# Mutating a nanobody against nucleoside 2-deoxyribosyltransferase

Target, nucleoside 2-deoxyribosyltransferase from Alphaproteobacteria: MKVYCVHSRAFDFRNAYYKPLAQLAKATGHTFIFPHEQEDAVQNSQDIIRSCDLVVAEVSFPSIGMGIEIGWAHAYGKPIVAIFRQNANLSSSLHIITNDIHSYADPEEIASIVAPFLE

Starting nanobody: EVQLVESGGGLVEAGGSLRLSCVASGLTSSIYAMAWFRQVPGQEREFVSHILWKFDFKYYADSVKGRFTISRDNAKNAMYLQMNELKPDDTAVYYCAALSLYVGRGGRRYRKYFWGQGTQVTVSS

Modelled complex:
């Protein structure tokens, strides 16, 4: 599977979001796309999302860019797994877009949340 | 609907080893991960380690990394925690947890934790 990882830049996403997912990618052999892993790459994320099989979205800290990418994934009919920190306030519109909205307390839980969707 | 039974706790001297076991019964086909947590009275429950049920993925809290090893035997519905180089700070009640994904009314998916009764580990100096 090819998995696109949506998030805001308002948190330590490399350690708290990319790292657990990268470990899961290595363990499962699936391709995970981390759009901000390289700082200087200009990418058309719309075309990348069109080509992916699954979208994982960390939605604890909303941003315009994240909203646009989630909107593209939804319009293309891509499965979306939304994850959020237990204390975050979620947009009510998420429930329109996906049935898979899951809270976590610690970043190490993220792999266990995403793993069922890689089958 | 998942029942979990821990065993293997006890009293051990610092530097010693213990092996915890957790056996799952009931609707075990819904389990996608199992975990160990621990709790000291008056403190919040602390994550120790988890293992995915269908993938070769294991994760450890920093405080136990290199000393503890999690493993599983899917045929027996069992999970184990090998605890080496035990320290007095490892003294706690250790809980087995199973993580299941189920579909609720309206098609929404929910994660559910099932918990064992706990087993006491005491490390003397």
């Amino acid at each position: 599977m090819k998995v696109y990882c949506v998030h805001s830049r308002a948190f330590d996403f490399r350690n708290a979001y990319y790292k657990p997912l990268a470990q899961l990618a290595k363990a499962t052999g699936h391709t995970f796309i981390f759009p901000h892993e390289q700082e200087d790459a200009v990418q058309n994320s719309q075309d990348i999302i069109r080509s992916c099989d699954l979208v994982v979205a960390e939605v604890s800290f909303p941003s315009i860019g994240m909203g646009i990418e989630i909107g593209w994934a939804h319009a293309y009919g891509k499965p979306i797994v939304a994850i959020f920190r237990q204390n975050a306030n979620l947009s009510s519109s998420l429930h329109i877009i996906t049935n898979d909205i899951h809270s976590y307390a610690d970043p190490e839980e993220i792999a266990s949340i995403v793993a069922p969707f890689l089958e | 609907e998942v029942q979990l039974v821990e065993s293997g706790g006890g009293l051990v001297e610092a530097g010693g080893s213990l092996r915890l076991s957790c056996v799952a019964s009931g609707l075990t086909s819904s389990i996608y991960a199992m975990a160990w947590f621990r709790q000291v009275p008056g403190q919040e429950r602390e994550f120790v380690s988890h293992i995915l049920w269908k993938f070769d993925f294991k994760y450890y809290a920093d405080s136990v990394k290199g000393r503890f090893t999690i493993s599983r035997d899917n045929a027996k519905n069992a999970m184990y925690l090998q605890m080496n180089e035990l320290k007095p700070d490892d003294t706690a009640v250790y809980y087995c947890a199973a993580l299941s994904l189920y579909v609720g009314r309206g098609g929404r998916r929910y994660r559910k934790y099932f918990w064992g009764q706990g087993t006491q580990v005491t490390v003397s100096s």

The site lay mainly on two helical stretches of the target, around Q23–T28 and E108–F117, beside a loop and strand running from N99 to S103. Residues are numbered sequentially along each chain, without an antibody numbering scheme. All structures and binding effects described here were predicted by computation, and none was measured. Each mutant was compared with the parent sequence, meaning the best design up to that point.

## 1. R108→I

R108→I in CDR3 was predicted to diminish binding sharply. The arginine had hydrogen-bonded to target H95 and rested against it, whereas the mutant could not be placed reliably. A short, branched hydrocarbon probably lacked the reach and polarity for this spot.

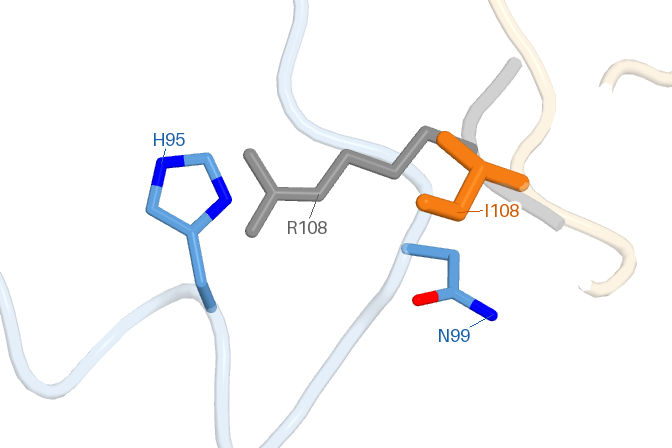
R108→I near target H95 and N99, with the old side chain gray, the new one orange and target residues blue. Only one of the repeated predictions is pictured each time, with dashes for its possible hydrogen bonds; the description keeps to bonds found in a majority of the models.

## 2. Y110→R

Y110→R in CDR3 gave a predicted loss. The tyrosine had only grazed target H102, and the mutant had no dependable binding pose. So faint a contact did not explain the result.

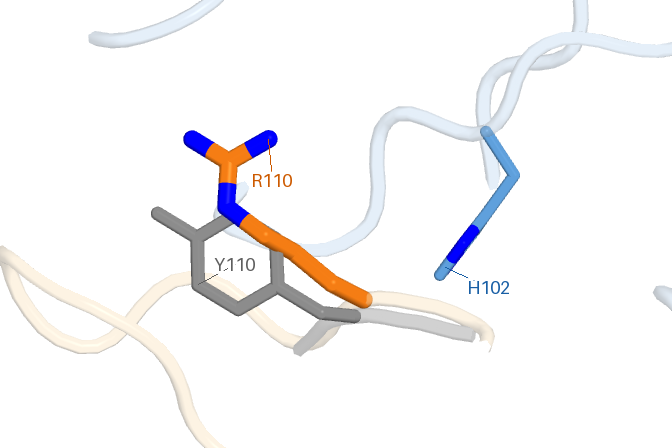
Y110→R beside target H102.

## 3. F55→Y

F55→Y in CDR2 left predicted binding about the same. Phenylalanine had packed against target T28, A115 and L118. The more polar tyrosine kept only T28, while binder H50 gained contact with target S112. These changes may have offset each other, and the mutation was not kept.

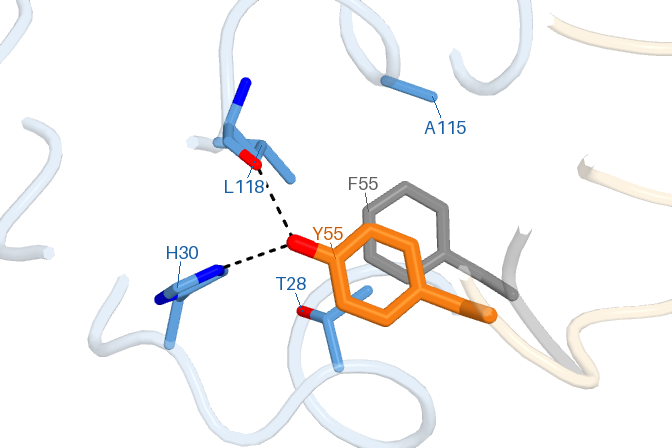
F55→Y among target T28, H30, A115 and L118.

## 4. L99→Y

A predicted loss followed L99→Y in CDR3. Leucine had just brushed target S112, and the mutant's placement was uncertain. The larger ring may have lacked room, though the contacts did not establish this.

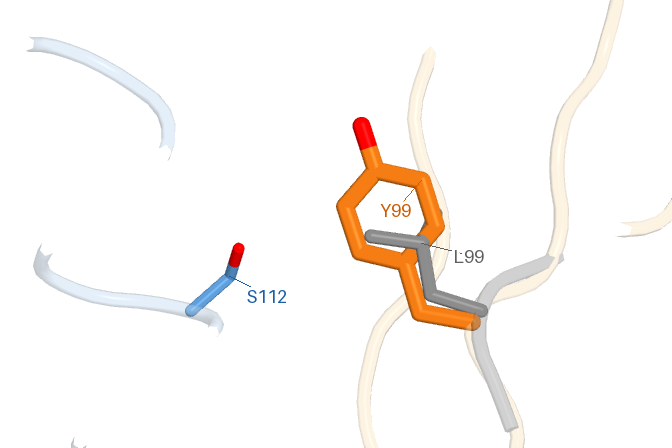
L99→Y next to target S112.

## 5. R108→D

R108→D produced a large predicted loss. No reliable pose emerged to show what became of the hydrogen bond and packing with target H95. With both a hydrophobic and an acidic replacement faring badly, arginine's length, charge or hydrogen-bond donors seemed to matter.

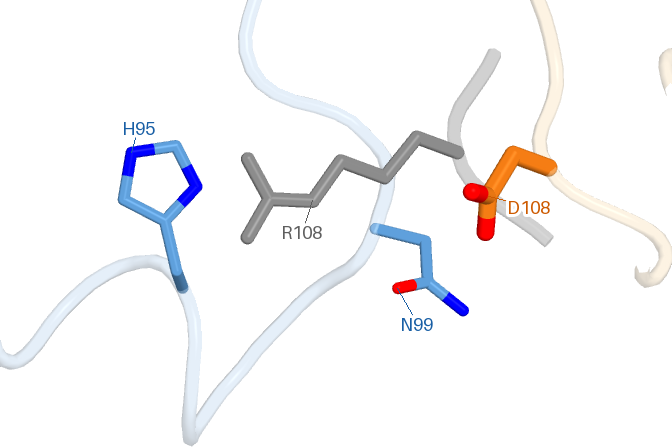
R108→D, laid onto the parent's pose, near target H95 and N99.

## 6. L52→Y and L101→F

Together, L52→Y in CDR2 and L101→F in CDR3 were predicted to diminish binding. Binder L52 had sat against target S112 and A115, and binder L101 against target P116 and F117. The mutant could not be confidently positioned. Aromatic rings may have crowded this helix, but neither mutation could be blamed individually.

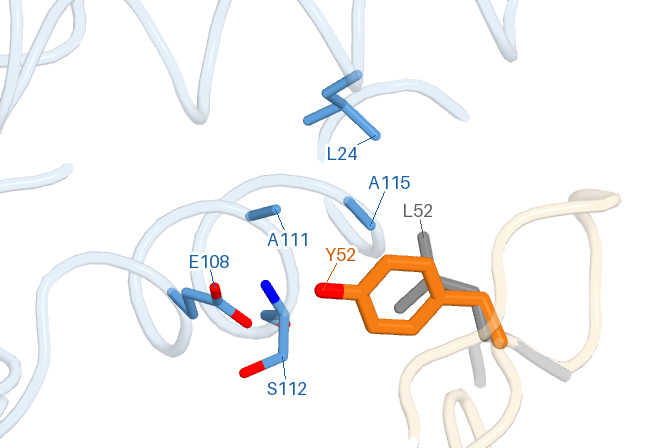
L52→Y with target L24, A111, S112 and A115.

## 7. R108→I and R111→L

Pairing R108→I with R111→L in CDR3 brought a large predicted loss. Binder R108 had engaged target H95, while binder R111 had hydrogen-bonded to the backbone of target S103, formed a salt bridge with E109 and leaned on I113. Neither replacement could make those polar bonds, and the pose was unresolved. R108→I alone had been very costly, so the share due to R111→L was unclear.

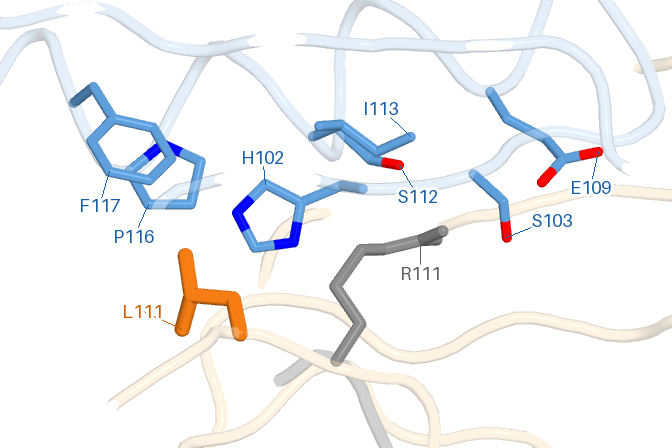
R111→L near target S103, E109 and I113.

## 8. F57→L and K58→T

F57→L and K58→T in CDR2 were predicted to boost binding greatly. Leucine kept the ring's contacts with target Q23, L24 and A27 but gave up A111. Threonine lightly touched target Q23, where lysine had made no stable contact.

Elsewhere, binder Y32 gained a hydrogen bond to the backbone of target S112, and binder F47 settled against target D106 and E109. Binder L52 and F55 lost contact with target A115, and binder R108 stopped packing against target H95. The smaller side chains may have let the nanobody reseat itself, although their separate effects were unknown. This mutant became the parent sequence.

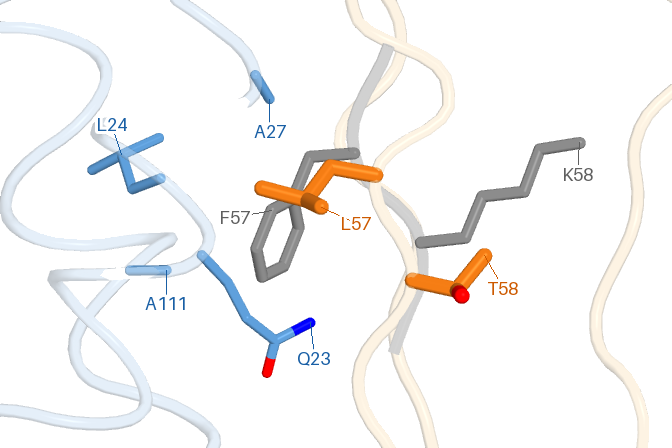
F57→L and K58→T with target Q23, L24, A27 and A111.

## 9. Y32→E

For Y32→E in CDR1, the predicted loss was large. Tyrosine had covered target S112 and P116 and hydrogen-bonded to the S112 backbone, and the mutant found no convincing pose. Glutamate probably put a poorly accommodated charge where a broad ring had fitted.

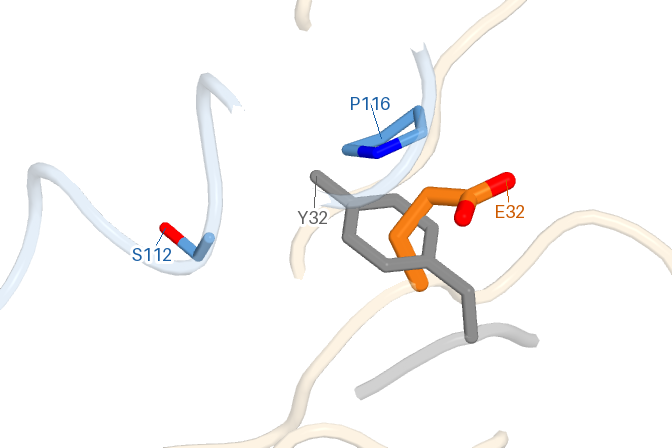
Y32→E beside target S112 and P116.

## 10. F55→Y

F55→Y, now alongside binder L57 and T58, gave a predicted gain. Both rings packed against target T28, and binder K65 in the framework gained a salt bridge to target E108. In this parent, F55 already lacked the contacts with target A115 and L118 that mutant 3 had surrendered, so the hydroxyl may have cost less. Local contacts alone did not explain the gain. Y55 was carried into the parent sequence.

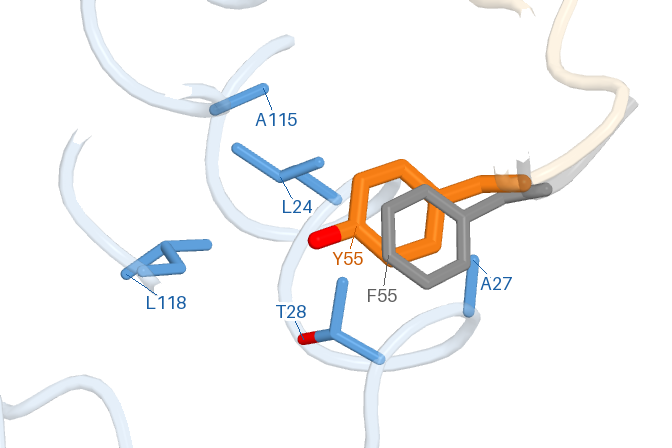
F55→Y among target L24, A27, T28, A115 and L118.

## 11. R108→I and R111→L

On the updated parent sequence, R108→I with R111→L was predicted to diminish binding severely. Here binder R108 had rested on target N99, and binder R111 had held the target's S103 backbone and I113. The mutant again lacked a trustworthy pose, suggesting that the CDR2 changes had not made this arginine pair dispensable.

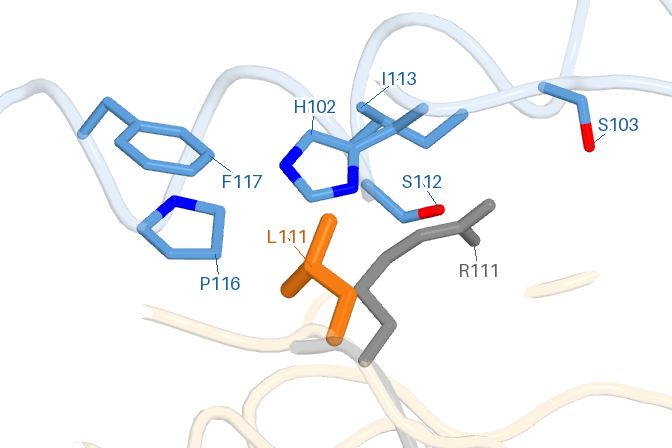
R111→L with target H102, S103 and I113.

## 12. L99→Y and R111→L

Combining L99→Y and R111→L led to a large predicted loss. The pair added bulk at a glancing contact with target S112 and removed the side chain that bonded to the backbone of target S103. Both may have contributed, but the mutant's placement was too uncertain to read new contacts.

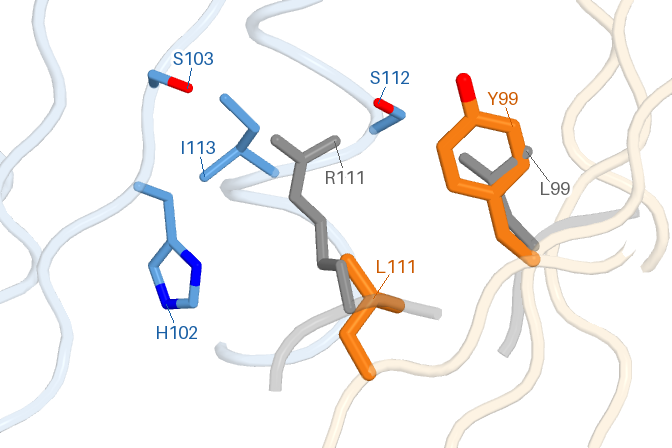
L99→Y and R111→L, laid onto the parent's pose, near target H102, S103, S112 and I113.

## 13. Y110→R and R111→L

Y110→R plus R111→L was predicted to diminish binding greatly. Binder Y110 had lacked a steady partner, whereas R110 touched target N99 and hydrogen-bonded to its backbone. Binder L111 lay against target H102, I113, P116 and F117, without the bond to S103.

Binder F37 gained contact with target E109, as did binder H50 and L99 with target S112. However, binder Y32 lost its hydrogen bond and packing with S112, and binder R108 left target N99. The new contacts apparently could not replace those displaced.

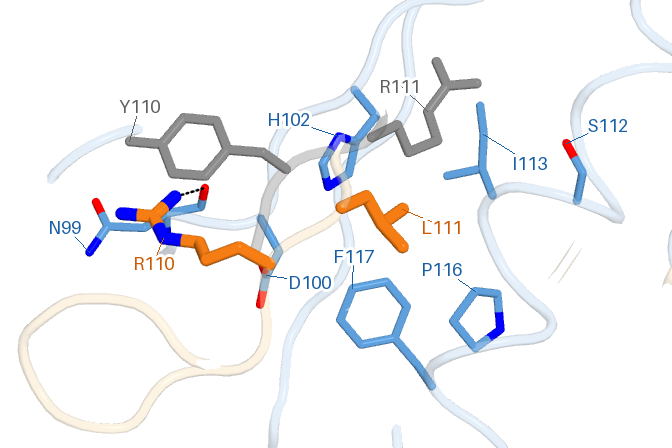
Y110→R and R111→L with target N99, H102, I113, P116 and F117.

## 14. R108→Y and R111→L

A large predicted loss came from R108→Y with R111→L. Tyrosine only skimmed target N99, where arginine had packed, and leucine traded the bond to target S103 for contact with H102 and P116 while keeping I113. Binder H50 and L99 again engaged target S112 as binder Y32 let go, and binder L101 lost target P116. The pattern suggested a less favorable seating on the helix.

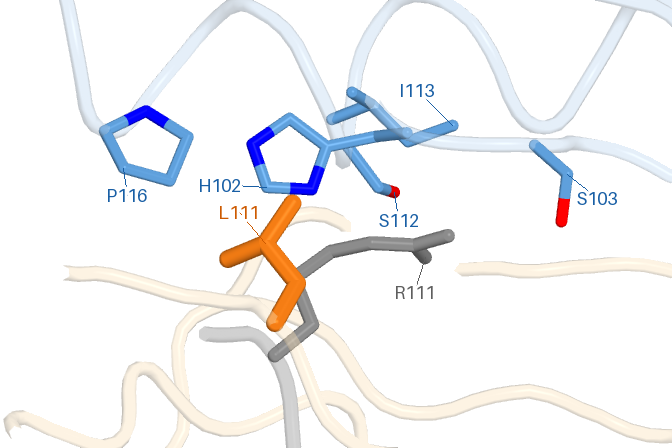
R111→L among target H102, S103, I113 and P116.

## 15. Y55→A and R109→P

Y55→A in CDR2 and R109→P in CDR3 together caused a large predicted loss. Tyrosine had contacted target T28 and arginine target F117, and no credible pose was found for the mutant. Alanine could have left a gap and proline could have distorted the loop, but neither was tested alone.

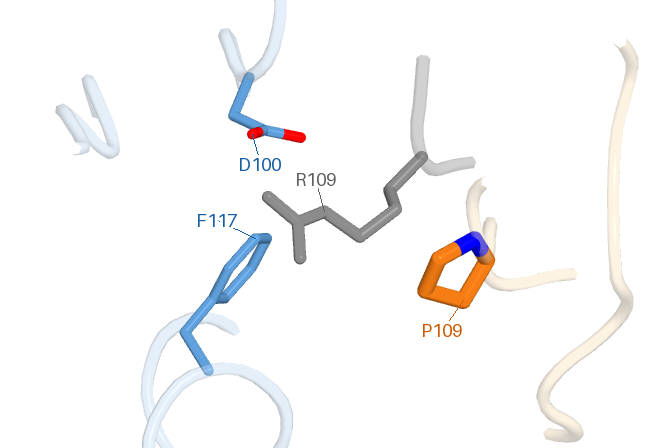
R109→P, laid onto the parent's pose, beside target D100 and F117.

## 16. R111→L

R111→L alone was predicted to diminish binding. Leucine kept target I113 and added H102, P116 and F117, and binder F37 reached target E109, but the hydrogen bond to the target's S103 backbone disappeared. That polar anchor seemed worth more than the added packing. The loss was smaller than in mutants 11–14, implying that their accompanying mutations had added costs.

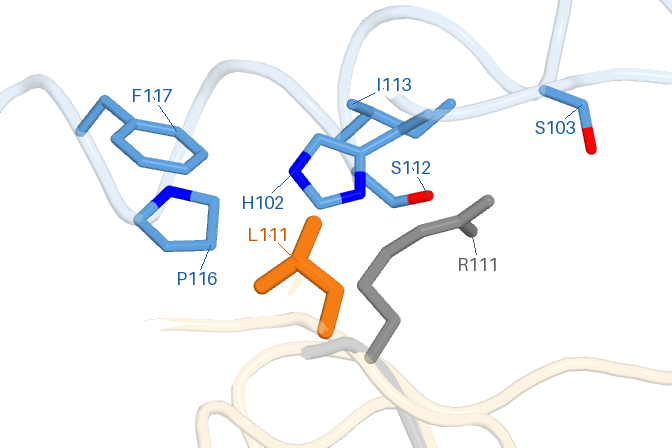
R111→L with target H102, S103, I113, P116 and F117.

## 17. L52→R

L52→R resulted in a large predicted loss. Leucine had fitted against target A111 and S112, and the mutant could not be placed with confidence. As with the tyrosine in mutant 6, a larger side chain may not have fitted, here with the added burden of burying a charge.

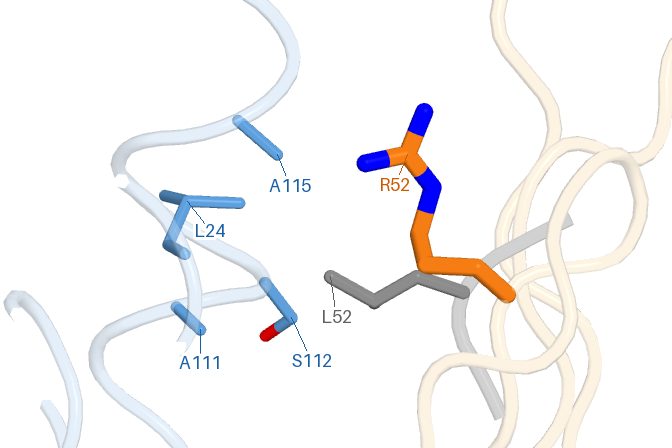
L52→R, laid onto the parent's pose, near target L24, A111, S112 and A115.

## The final design and what the target favored

The best design was mutant 10, carrying F55→Y, F57→L and K58→T. It showed a large predicted gain over the starting nanobody, with moderate confidence in the modelled interface.

Final nanobody: EVQLVESGGGLVEAGGSLRLSCVASGLTSSIYAMAWFRQVPGQEREFVSHILWKYDLTYYADSVKGRFTISRDNAKNAMYLQMNELKPDDTAVYYCAALSLYVGRGGRRYRKYFWGQGTQVTVSS

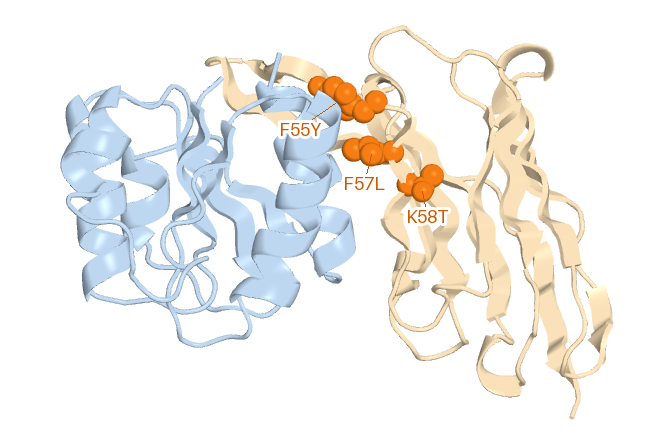
The final complex, with the target pale blue, the binder pale orange and the side chains from F55→Y, F57→L and K58→T as orange spheres.

The predictions favored a binder that fitted closely over the target's helices. In CDR2, that meant leucine at 52 against target A111 and S112, and the compact pair L57 and T58, with leucine on target L24 and A27 and the threonine backbone bonded to Q23. Tyrosine at 55, on target T28, was preferred only once that pair was present. Binder Y32 supplied a ring over target S112 and P116 and a hydrogen bond to the S112 backbone. Binder F47, H50, Y59 and K65 surrounded target E108, though none was varied.

In CDR3, the predictions favored arginine at 108 near target N99, and at 111, where it reached the backbone of target S103. Binder L101 and R109 covered target P116 and F117, but were changed only in double mutants.

The models argued against isoleucine or aspartate at binder position 108, leucine at 111, glutamate at 32, arginine at 52 or 110, and tyrosine at 99. Extra hydrophobic contact did not improve predicted binding when it came at the price of the hydrogen bond to target S103.